# Designing a nanobody against a CdiI immunity protein

The target is a CdiI immunity protein domain-containing protein from Enterobacterales.

Target sequence: MFIVYLWDKVVGESITALEDFPGNESFLIRDDRCRYPLLSELSNCDMEIFSDEQLGELREEISNLMRYELSGQDVQDYLLSVIALIDQADSDSKSILFSPF

Starting nanobody, numbered sequentially along the chain: QVQLQESGGGLVQAGGSLRLSCAASGRTSSLKRIGWFRQAPGKEREFVATVRWSSDSTVYADFVKGRFTLSRDNAKNMVYLQMNSLKPEDTAVYYCGATPYYFTLDRADLANYWGQGTQVTVSS

Computed backbone of the complex, before any changes:
């Protein structure tokens, strides 16, 4: 399960996290580098941090995941929450951290 | 499209009790988490207690120390804060705050909907 954090990379601390969503690795990890250059970096072995201009790219990848790949209301609501956290990170000049730990 | 309205504030002696109510109306089925925040004069609005709208998953700020209990009545779209063993430092405007997202809502800047607030004053 990934924990998705609003992250302060200057201090090296989490600001807050999304609520737990067990099994989210099954739809967040993508293996298509052409369609999902950022989400394809996710793995069960490492944390990944996205910042700055990557936030707009990540937002678009999540949006495409919702439109073209996935269904189910709970998954859609969770992905909307990921988008909302990205928008908060962008507004505050913070980062998004995905942690499998 | 969600409206929140607090009630139940007032003046109470230290050691006393007070029960706050928050009425939610509008598109309340979209809410994921709701709860209470407070703001003392000259301070930032701070988290008190929040609960998942669809369950009893509740989170409390450390300063609560078992003195406050958050409860909900989903049939009436109501959220309550029972405040016991009140102290003068609990004096603040108490706000109902809510989000339609899967946020833990342990920060005021993550709330999307706010009520107008209700004053709680604890005299020593």
């Amino acid at each position: 399960m990934f924990i998705v954090y609003l992250w302060d990379k200057v201090v090296g601390e989490s600001i807050t996290a999304l609520e737990d969503f067990p099994g989210n690795e099954s739809f967040l990890i993508r293996d298509d580098r052409c369609r999902y250059p950022l989400l394809s970096e996710l793995s069960n072995c490492d944390m990944e941090i996205f910042s700055d201009e990557q936030l707009g790219e990540l937002r678009e990848e999540i949006s495409n995941l919702m439109r073209y790949e996935l269904s189910g209301q709970d998954v859609q609501d969770y992905l909307l929450s990921v988008i909302a956290l990205i928008d908060q990170a962008d507004s505050d000049s913070k980062s998004i951290l995905f942690s499998p730990f | 499209q969600v409206q929140l309205q607090e009630s139940g504030g007032g003046l109470v002696q230290a050691g006393g009790s007070l029960r706050l109510s928050c009425a939610a109306s509008g598109r309340t089925s979209s809410l994921k988490r709701i709860g209470w925040f407070r703001q003392a004069p000259g301070k930032e609005r701070e988290f008190v207690a929040t609960v998942r709208w669809s369950s009893d998953s509740t989170v409390y700020a450390d300063f609560v120390k078992g003195r406050f209990t958050l409860s909900r009545d989903n049939a009436k779209n109501m959220v309550y804060l029972q405040m016991n063993s009140l102290k003068p430092e609990d004096t603040a405007v108490y706000y109902c705050g809510a989000t339609p997202y899967y946020f833990t809502l342990d920060r005021a800047d993550l709330a999307n909907y706010w009520g107008q607030g209700t004053q709680v004053t604890v005299s020593s």

All structures and binding effects here are computed predictions, not experimental findings.

## Design 1: Y102Q

Problem: In the binder's CDR3, Tyr102 packs against target Glu19, Asp77, Tyr78 and Ser81, with backbone hydrogen bonds to Glu19 and Ser81. Does Y102Q improve binding, or is it a liability?

Solution: It is predicted to be a major liability, and no reliable binding pose emerges. Glutamine lacks the broad ring that probably fills the space between the target's loop and helix. The starting design remains the parent, the best so far.

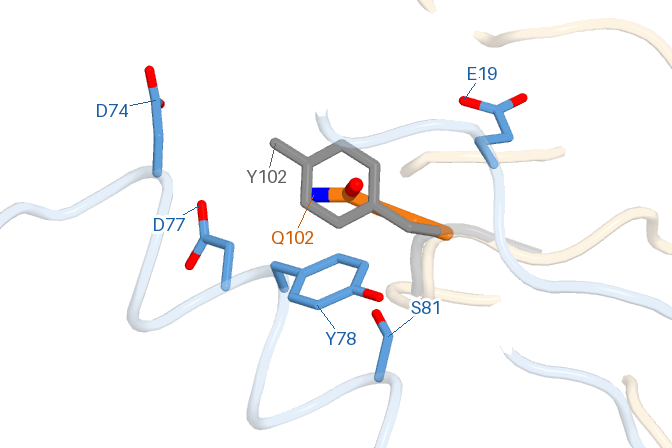
Y102Q near target Glu19, Asp77, Tyr78 and Ser81, with the old side chain gray, the new one orange and target residues blue. Dashes in these pictures mark polar contacts in a single prediction; the description keeps to bonds found in a majority of the models.

## Design 2: Y102R

Problem: Binder Tyr102 lies against acidic target residues, Glu19 and Asp77. Is binding gained or reduced with Y102R?

Solution: Sharply reduced, the model predicts, and the nanobody has no clear placement. Arginine offers a complementary charge, but its flexible chain seems a poor substitute for a rigid ring. The parent stays.

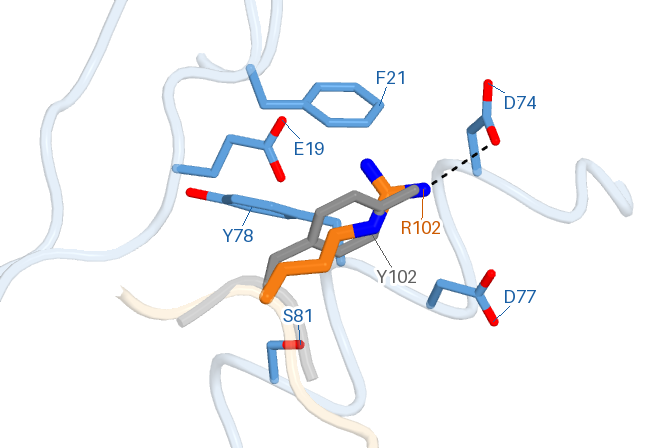
Y102R beside target Glu19, Phe21, Asp77 and Tyr78.

## Design 3: Y102R and D109S

Problem: Besides Tyr102 at the loop and helix, CDR3 carries Asp109, close to the like charge of target Asp92. How would binding shift if the binder took on Y102R and D109S?

Solution: It would likely weaken greatly, and the pose is again uncertain. Any relief of repulsion from serine does not make up for Y102R. The effect of D109S alone is unknown, and neither change is kept.

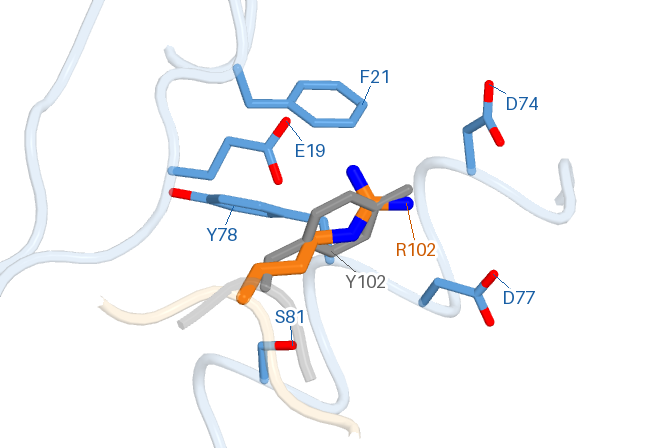
Y102R in this double change, with target Glu19, Asp77 and Tyr78.

## Design 4: R52H and Y102A

Problem: Binder Arg52, in CDR2, forms a salt bridge with target Glu19, which Tyr102 also touches. Does R52H with Y102A improve binding, or is it a liability?

Solution: The pair is a severe predicted liability, with no dependable complex. Histidine is shorter than arginine and mostly uncharged, while alanine removes the ring. Either loss could be responsible, and the parent is unchanged.

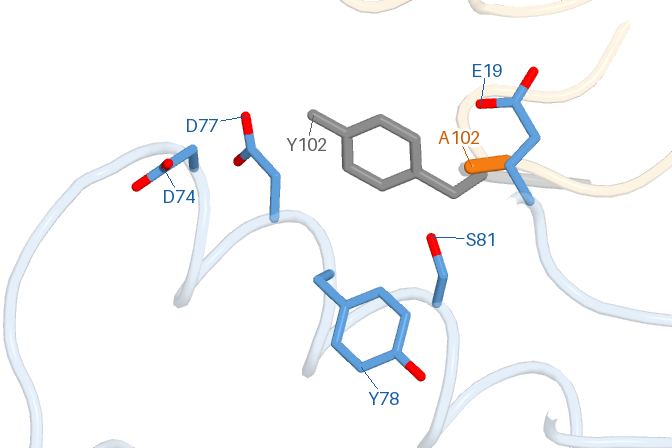
Y102A near target Glu19, Asp77, Tyr78 and Ser81.

## Design 5: R52N and Y102I

Problem: Binder Arg52 meets target Glu19 through charge, and Tyr102 through packing and a backbone bond. Is binding gained or reduced with R52N and Y102I?

Solution: Predicted binding is greatly reduced, and the docking is unresolved. Asparagine cannot form a salt bridge, and isoleucine is hydrophobic without tyrosine's reach. Their effects cannot be separated here, and both are dropped.

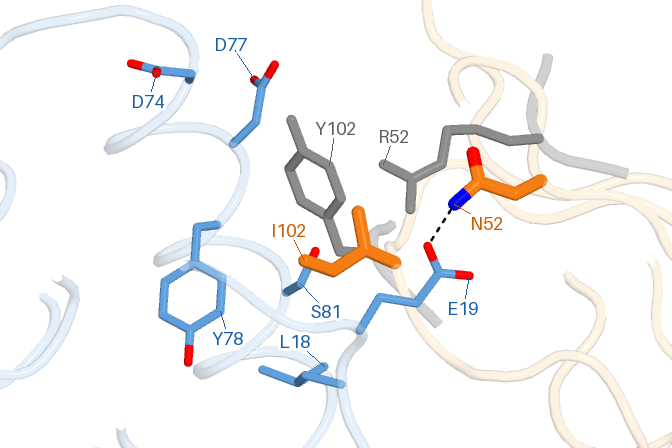
Y102I and R52N with target Leu18, Glu19, Asp77 and Tyr78.

## Design 6: R107L

Problem: Binder Arg107, in CDR3, packs against Ile15 on a target strand. How would binding shift if the binder took on R107L?

Solution: It would probably strengthen. Leu107 only grazes Ile15 in this model, but binder Thr104, which began hydrogen-bonded to target Thr16, gains a bond to the backbone of target Ala17. An uncharged residue beside hydrophobic Ile15 may let CDR3 settle better along the strand. This design becomes the parent.

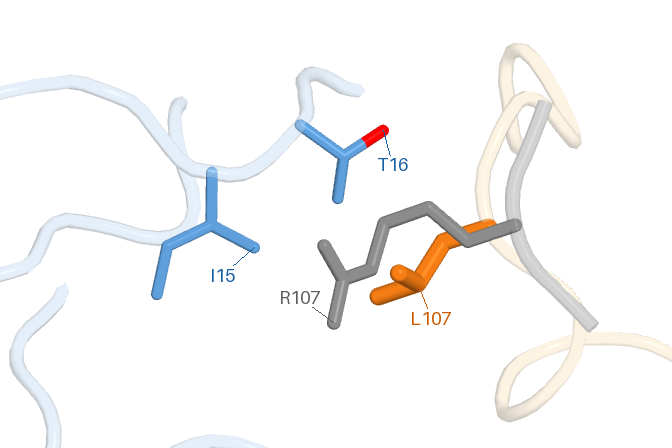
R107L next to target Ile15 and Thr16.

## Design 7: D106S

Problem: Binder Asp106, in CDR3, hydrogen-bonds to target Thr16. Does D106S improve binding, or is it a liability?

Solution: It's a predicted liability. Serine hardly reaches Thr16. Binder Thr104 also loses its bond to Ala17, and binder Leu110 its packing on Thr16. The longer aspartate appears to hold this stretch of CDR3 against the strand, so it stays.

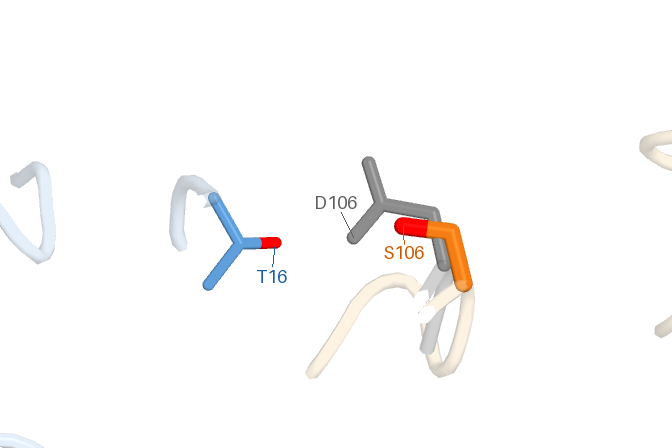
D106S beside target Thr16.

## Design 8: T104G

Problem: In the parent, CDR3 residue Thr104 hydrogen-bonds to the backbone of target Ala17. Is binding gained or reduced with T104G?

Solution: Heavily reduced, according to the prediction, which finds no convincing pose. Glycine removes the side chain and frees the backbone, probably loosening the loop where it meets the strand. The change is discarded.

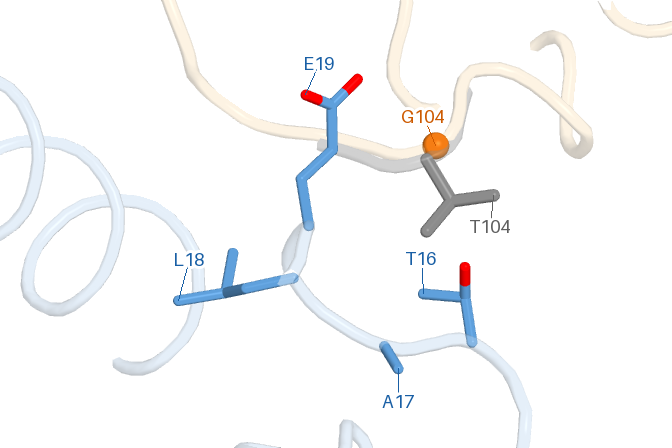
T104G alongside target Thr16, Ala17, Leu18 and Glu19.

## Design 9: K32N

Problem: Binder Lys32, in CDR1, packs against Asp77 on a target helix and forms a salt bridge with it. How would binding shift if the binder took on K32N?

Solution: It would likely become much weaker, and the model cannot place the binder with confidence. Short, neutral asparagine presumably supplies neither the reach nor the charge that suits Asp77. Lys32 is retained.

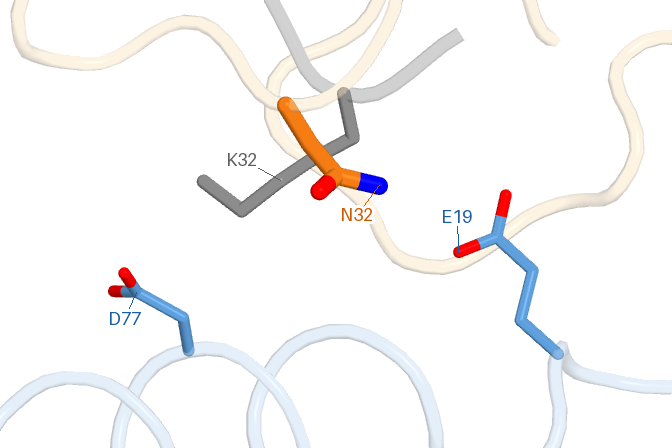
K32N with target Glu19 and Asp77.

## Design 10: R52F

Problem: Binder Arg52 pairs its positive charge with target Glu19. Does R52F, on its own, improve binding, or is it a liability?

Solution: It's a large liability in the model. Phe52 packs on Glu19, but the salt bridge is gone, as is the bond from binder Thr104 to target Ala17. A nonpolar ring is probably a poor partner for a carboxylate. The parent stands.

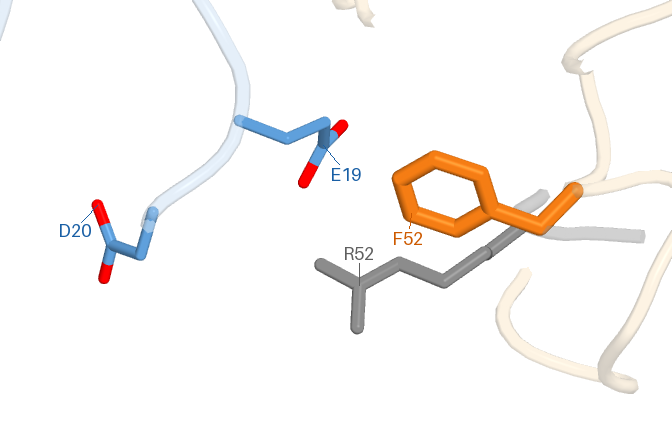
R52F near target Glu19 and Asp20.

## Design 11: S57I and D106P

Problem: Binder Ser57, in CDR2, has no lasting target contact, while Asp106 hydrogen-bonds to target Thr16. Is binding gained or reduced with S57I and D106P?

Solution: Modelled binding is strongly reduced, leaving no trustworthy pose. Proline cannot make aspartate's side-chain bond and may distort CDR3. That would fit the result for D106S, but S57I could also contribute. Neither is carried forward.

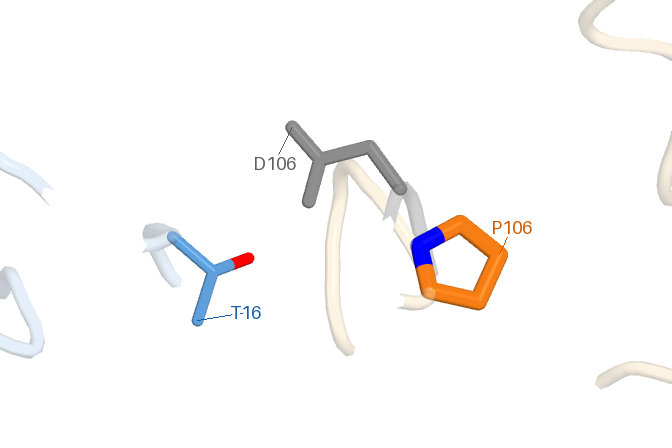
D106P beside target Thr16.

## Design 12: Y102I

Problem: Binder Tyr102 combines backbone hydrogen bonds with packing on target Glu19, Asp77, Tyr78 and Ser81. How would binding shift if the binder took on Y102I alone?

Solution: It would likely weaken a great deal. Ile102 preserves the backbone bonds and still packs on Tyr78 and Ser81, but no longer on Glu19 or Asp77. As with glutamine and arginine, what seems to be missing is the ring's broad fit across the site. Tyr102 stays.

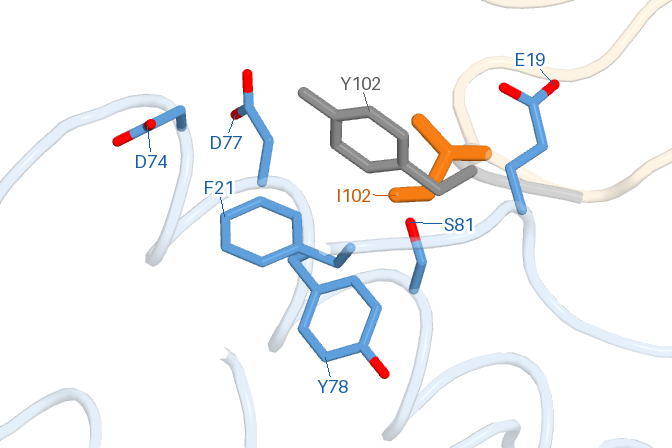
Y102I among target Glu19, Asp77, Tyr78 and Ser81.

## Design 13: T104I

Problem: Binder Thr104 faces the end of the target strand, hydrogen-bonding to the Ala17 backbone. Does T104I improve binding, or is it a liability?

Solution: It improves predicted binding. Ile104 makes a backbone-to-backbone hydrogen bond with Ala17 and packs on Ala17 and Glu19. Like threonine, and unlike glycine, isoleucine is beta-branched and favors an extended backbone. It probably keeps that shape while adding packing surface, so the hydroxyl is dispensable. The new parent carries R107L and T104I.

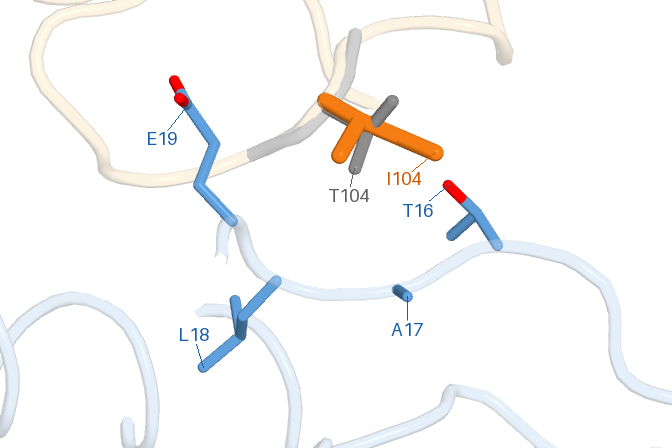
T104I alongside target Thr16, Ala17, Leu18 and Glu19.

## Design 14: L107Y and A111V

Problem: In the current parent, CDR3 residue Leu107 packs on target Ile15 and Thr16, while Ala111 makes no steady contact. Is binding gained or reduced with L107Y and A111V?

Solution: Gained, the model predicts. Tyr107 keeps leucine's contacts and extends to target Leu6, while Val111 stays off the target. A wider cover over the hydrophobic strand residues is a plausible reason, but valine could help by shaping the loop, so the credit belongs to the pair. Both join the parent.

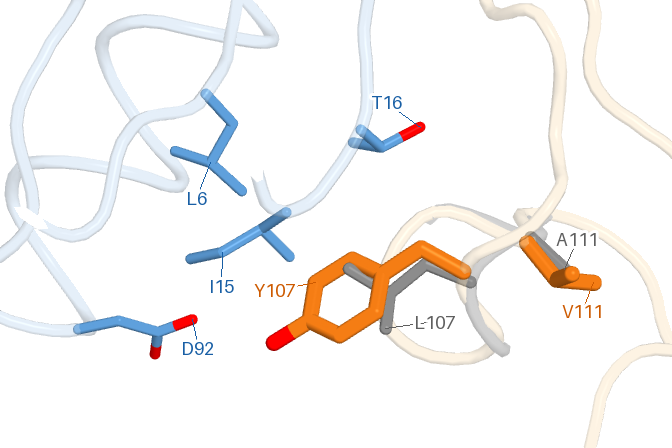
L107Y and A111V with target Leu6, Ile15, Thr16 and Asp92.

## Design 15: F103I

Problem: Binder Phe103, in CDR3, packs on a hydrophobic patch of target Leu18, Ala84 and Leu85. How would binding shift if the binder took on F103I?

Solution: It would likely weaken. Ile103 only brushes Ala17, Leu18 and Glu19 and loses the helix contacts. Neighboring binder Tyr102 also stops packing on Glu19 and Ser81. The phenyl ring probably both fills the patch and helps seat its neighbor, and it is kept.

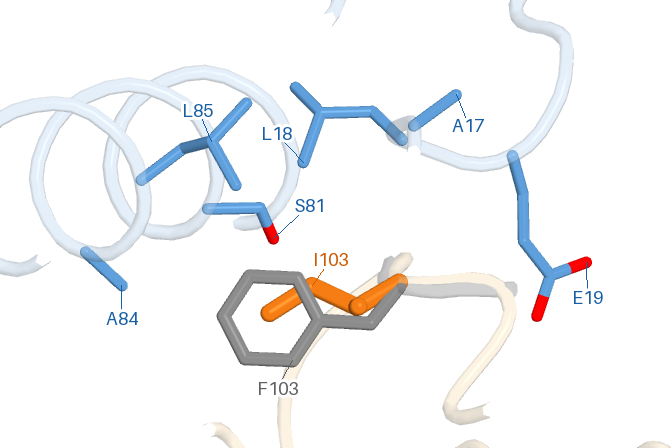
F103I near target Ala17, Leu18, Ala84 and Leu85.

## Design 16: Y101D and Y107H

Problem: In CDR3, Tyr101 rests on target helix residues Leu80, Ser81 and Ala84, and Tyr107 covers Leu6, Ile15 and Thr16. Does Y101D with Y107H improve binding, or is it a liability?

Solution: The pair is predicted to be a serious liability. Asp101 hydrogen-bonds to and packs on Ser81 but leaves Leu80 and Ala84, and His107 packs only on Ile15. Binder Tyr102 picks up a contact with target Phe21, apparently too little to compensate. Lost hydrophobic coverage is the likely cause, though each change's share is unknown. Both are set aside.

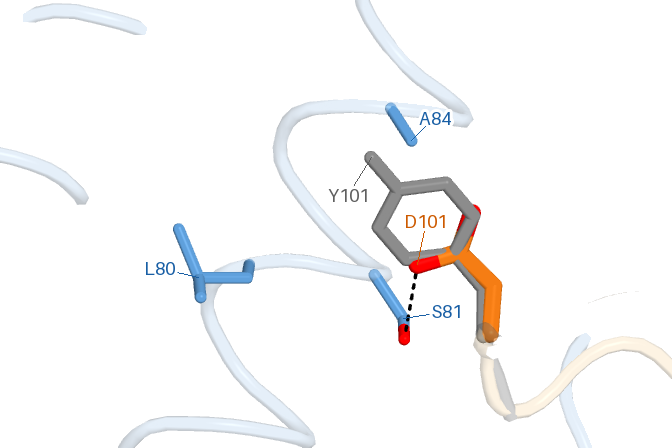
Y101D against target Leu80, Ser81 and Ala84.

## Design 17: R52Y

Problem: Binder Arg52 still forms its salt bridge with target Glu19 in this parent. Is binding gained or reduced with R52Y?

Solution: Reduced, by prediction. Tyr52 packs on Glu19 without replacing the charge pairing, which is the likely cost. The drop is smaller than with phenylalanine, but the parents differ, so the hydroxyl cannot be credited. Arg52 remains.

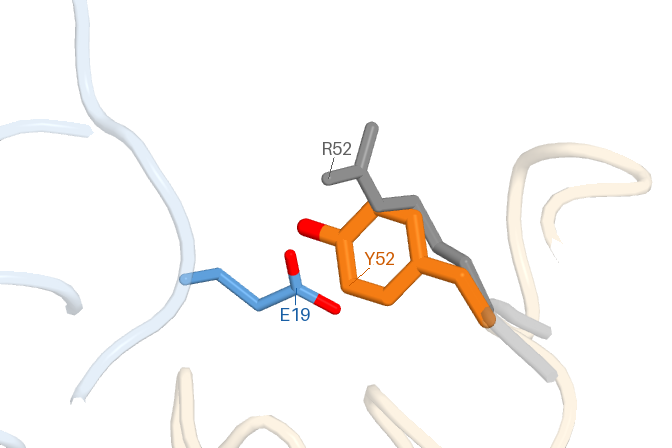
R52Y beside target Glu19.

## What this target wants from a binder

The best overall is design 14, which differs from the start by T104I, R107Y and A111V. Its predicted binding is far better than the starting design's, and its interface is modelled with confidence.

Final sequence: QVQLQESGGGLVQAGGSLRLSCAASGRTSSLKRIGWFRQAPGKEREFVATVRWSSDSTVYADFVKGRFTLSRDNAKNMVYLQMNSLKPEDTAVYYCGATPYYFILDYADLVNYWGQGTQVTVSS

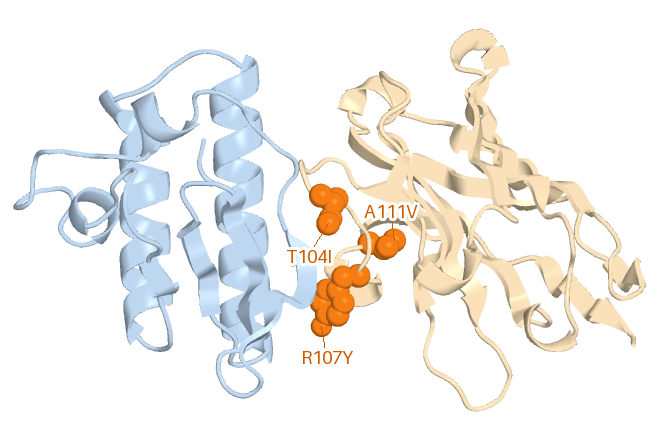
The final complex, with the target pale blue, the binder pale orange and side chains that differ from the start as orange spheres.

The predictions favor an aromatic center in the binder's CDR3: Tyr102 between the target's Glu19 loop and helix, and Phe103 on Leu18, Ala84 and Leu85. Tyr101 adds cover over Leu80 and Ala84, though its replacement was tested only in a pair.

Along the target strand, they favor a branched hydrophobic residue at binder position 104, aspartate at 106 to bond with Thr16, and a large uncharged side chain at 107, with tyrosine doing best in the company of Val111. The acidic target residues appear to want long, positive partners: binder Lys32 for Asp77 and Arg52 for Glu19. Binder Arg33 also pairs with Glu19 but was never varied, and the value of removing the like charge at binder Asp109 remains open.

The predictions argue against replacing the central rings with nonaromatic side chains, putting glycine at 104, shortening Asp106, or trading the salt bridges for neutral contacts.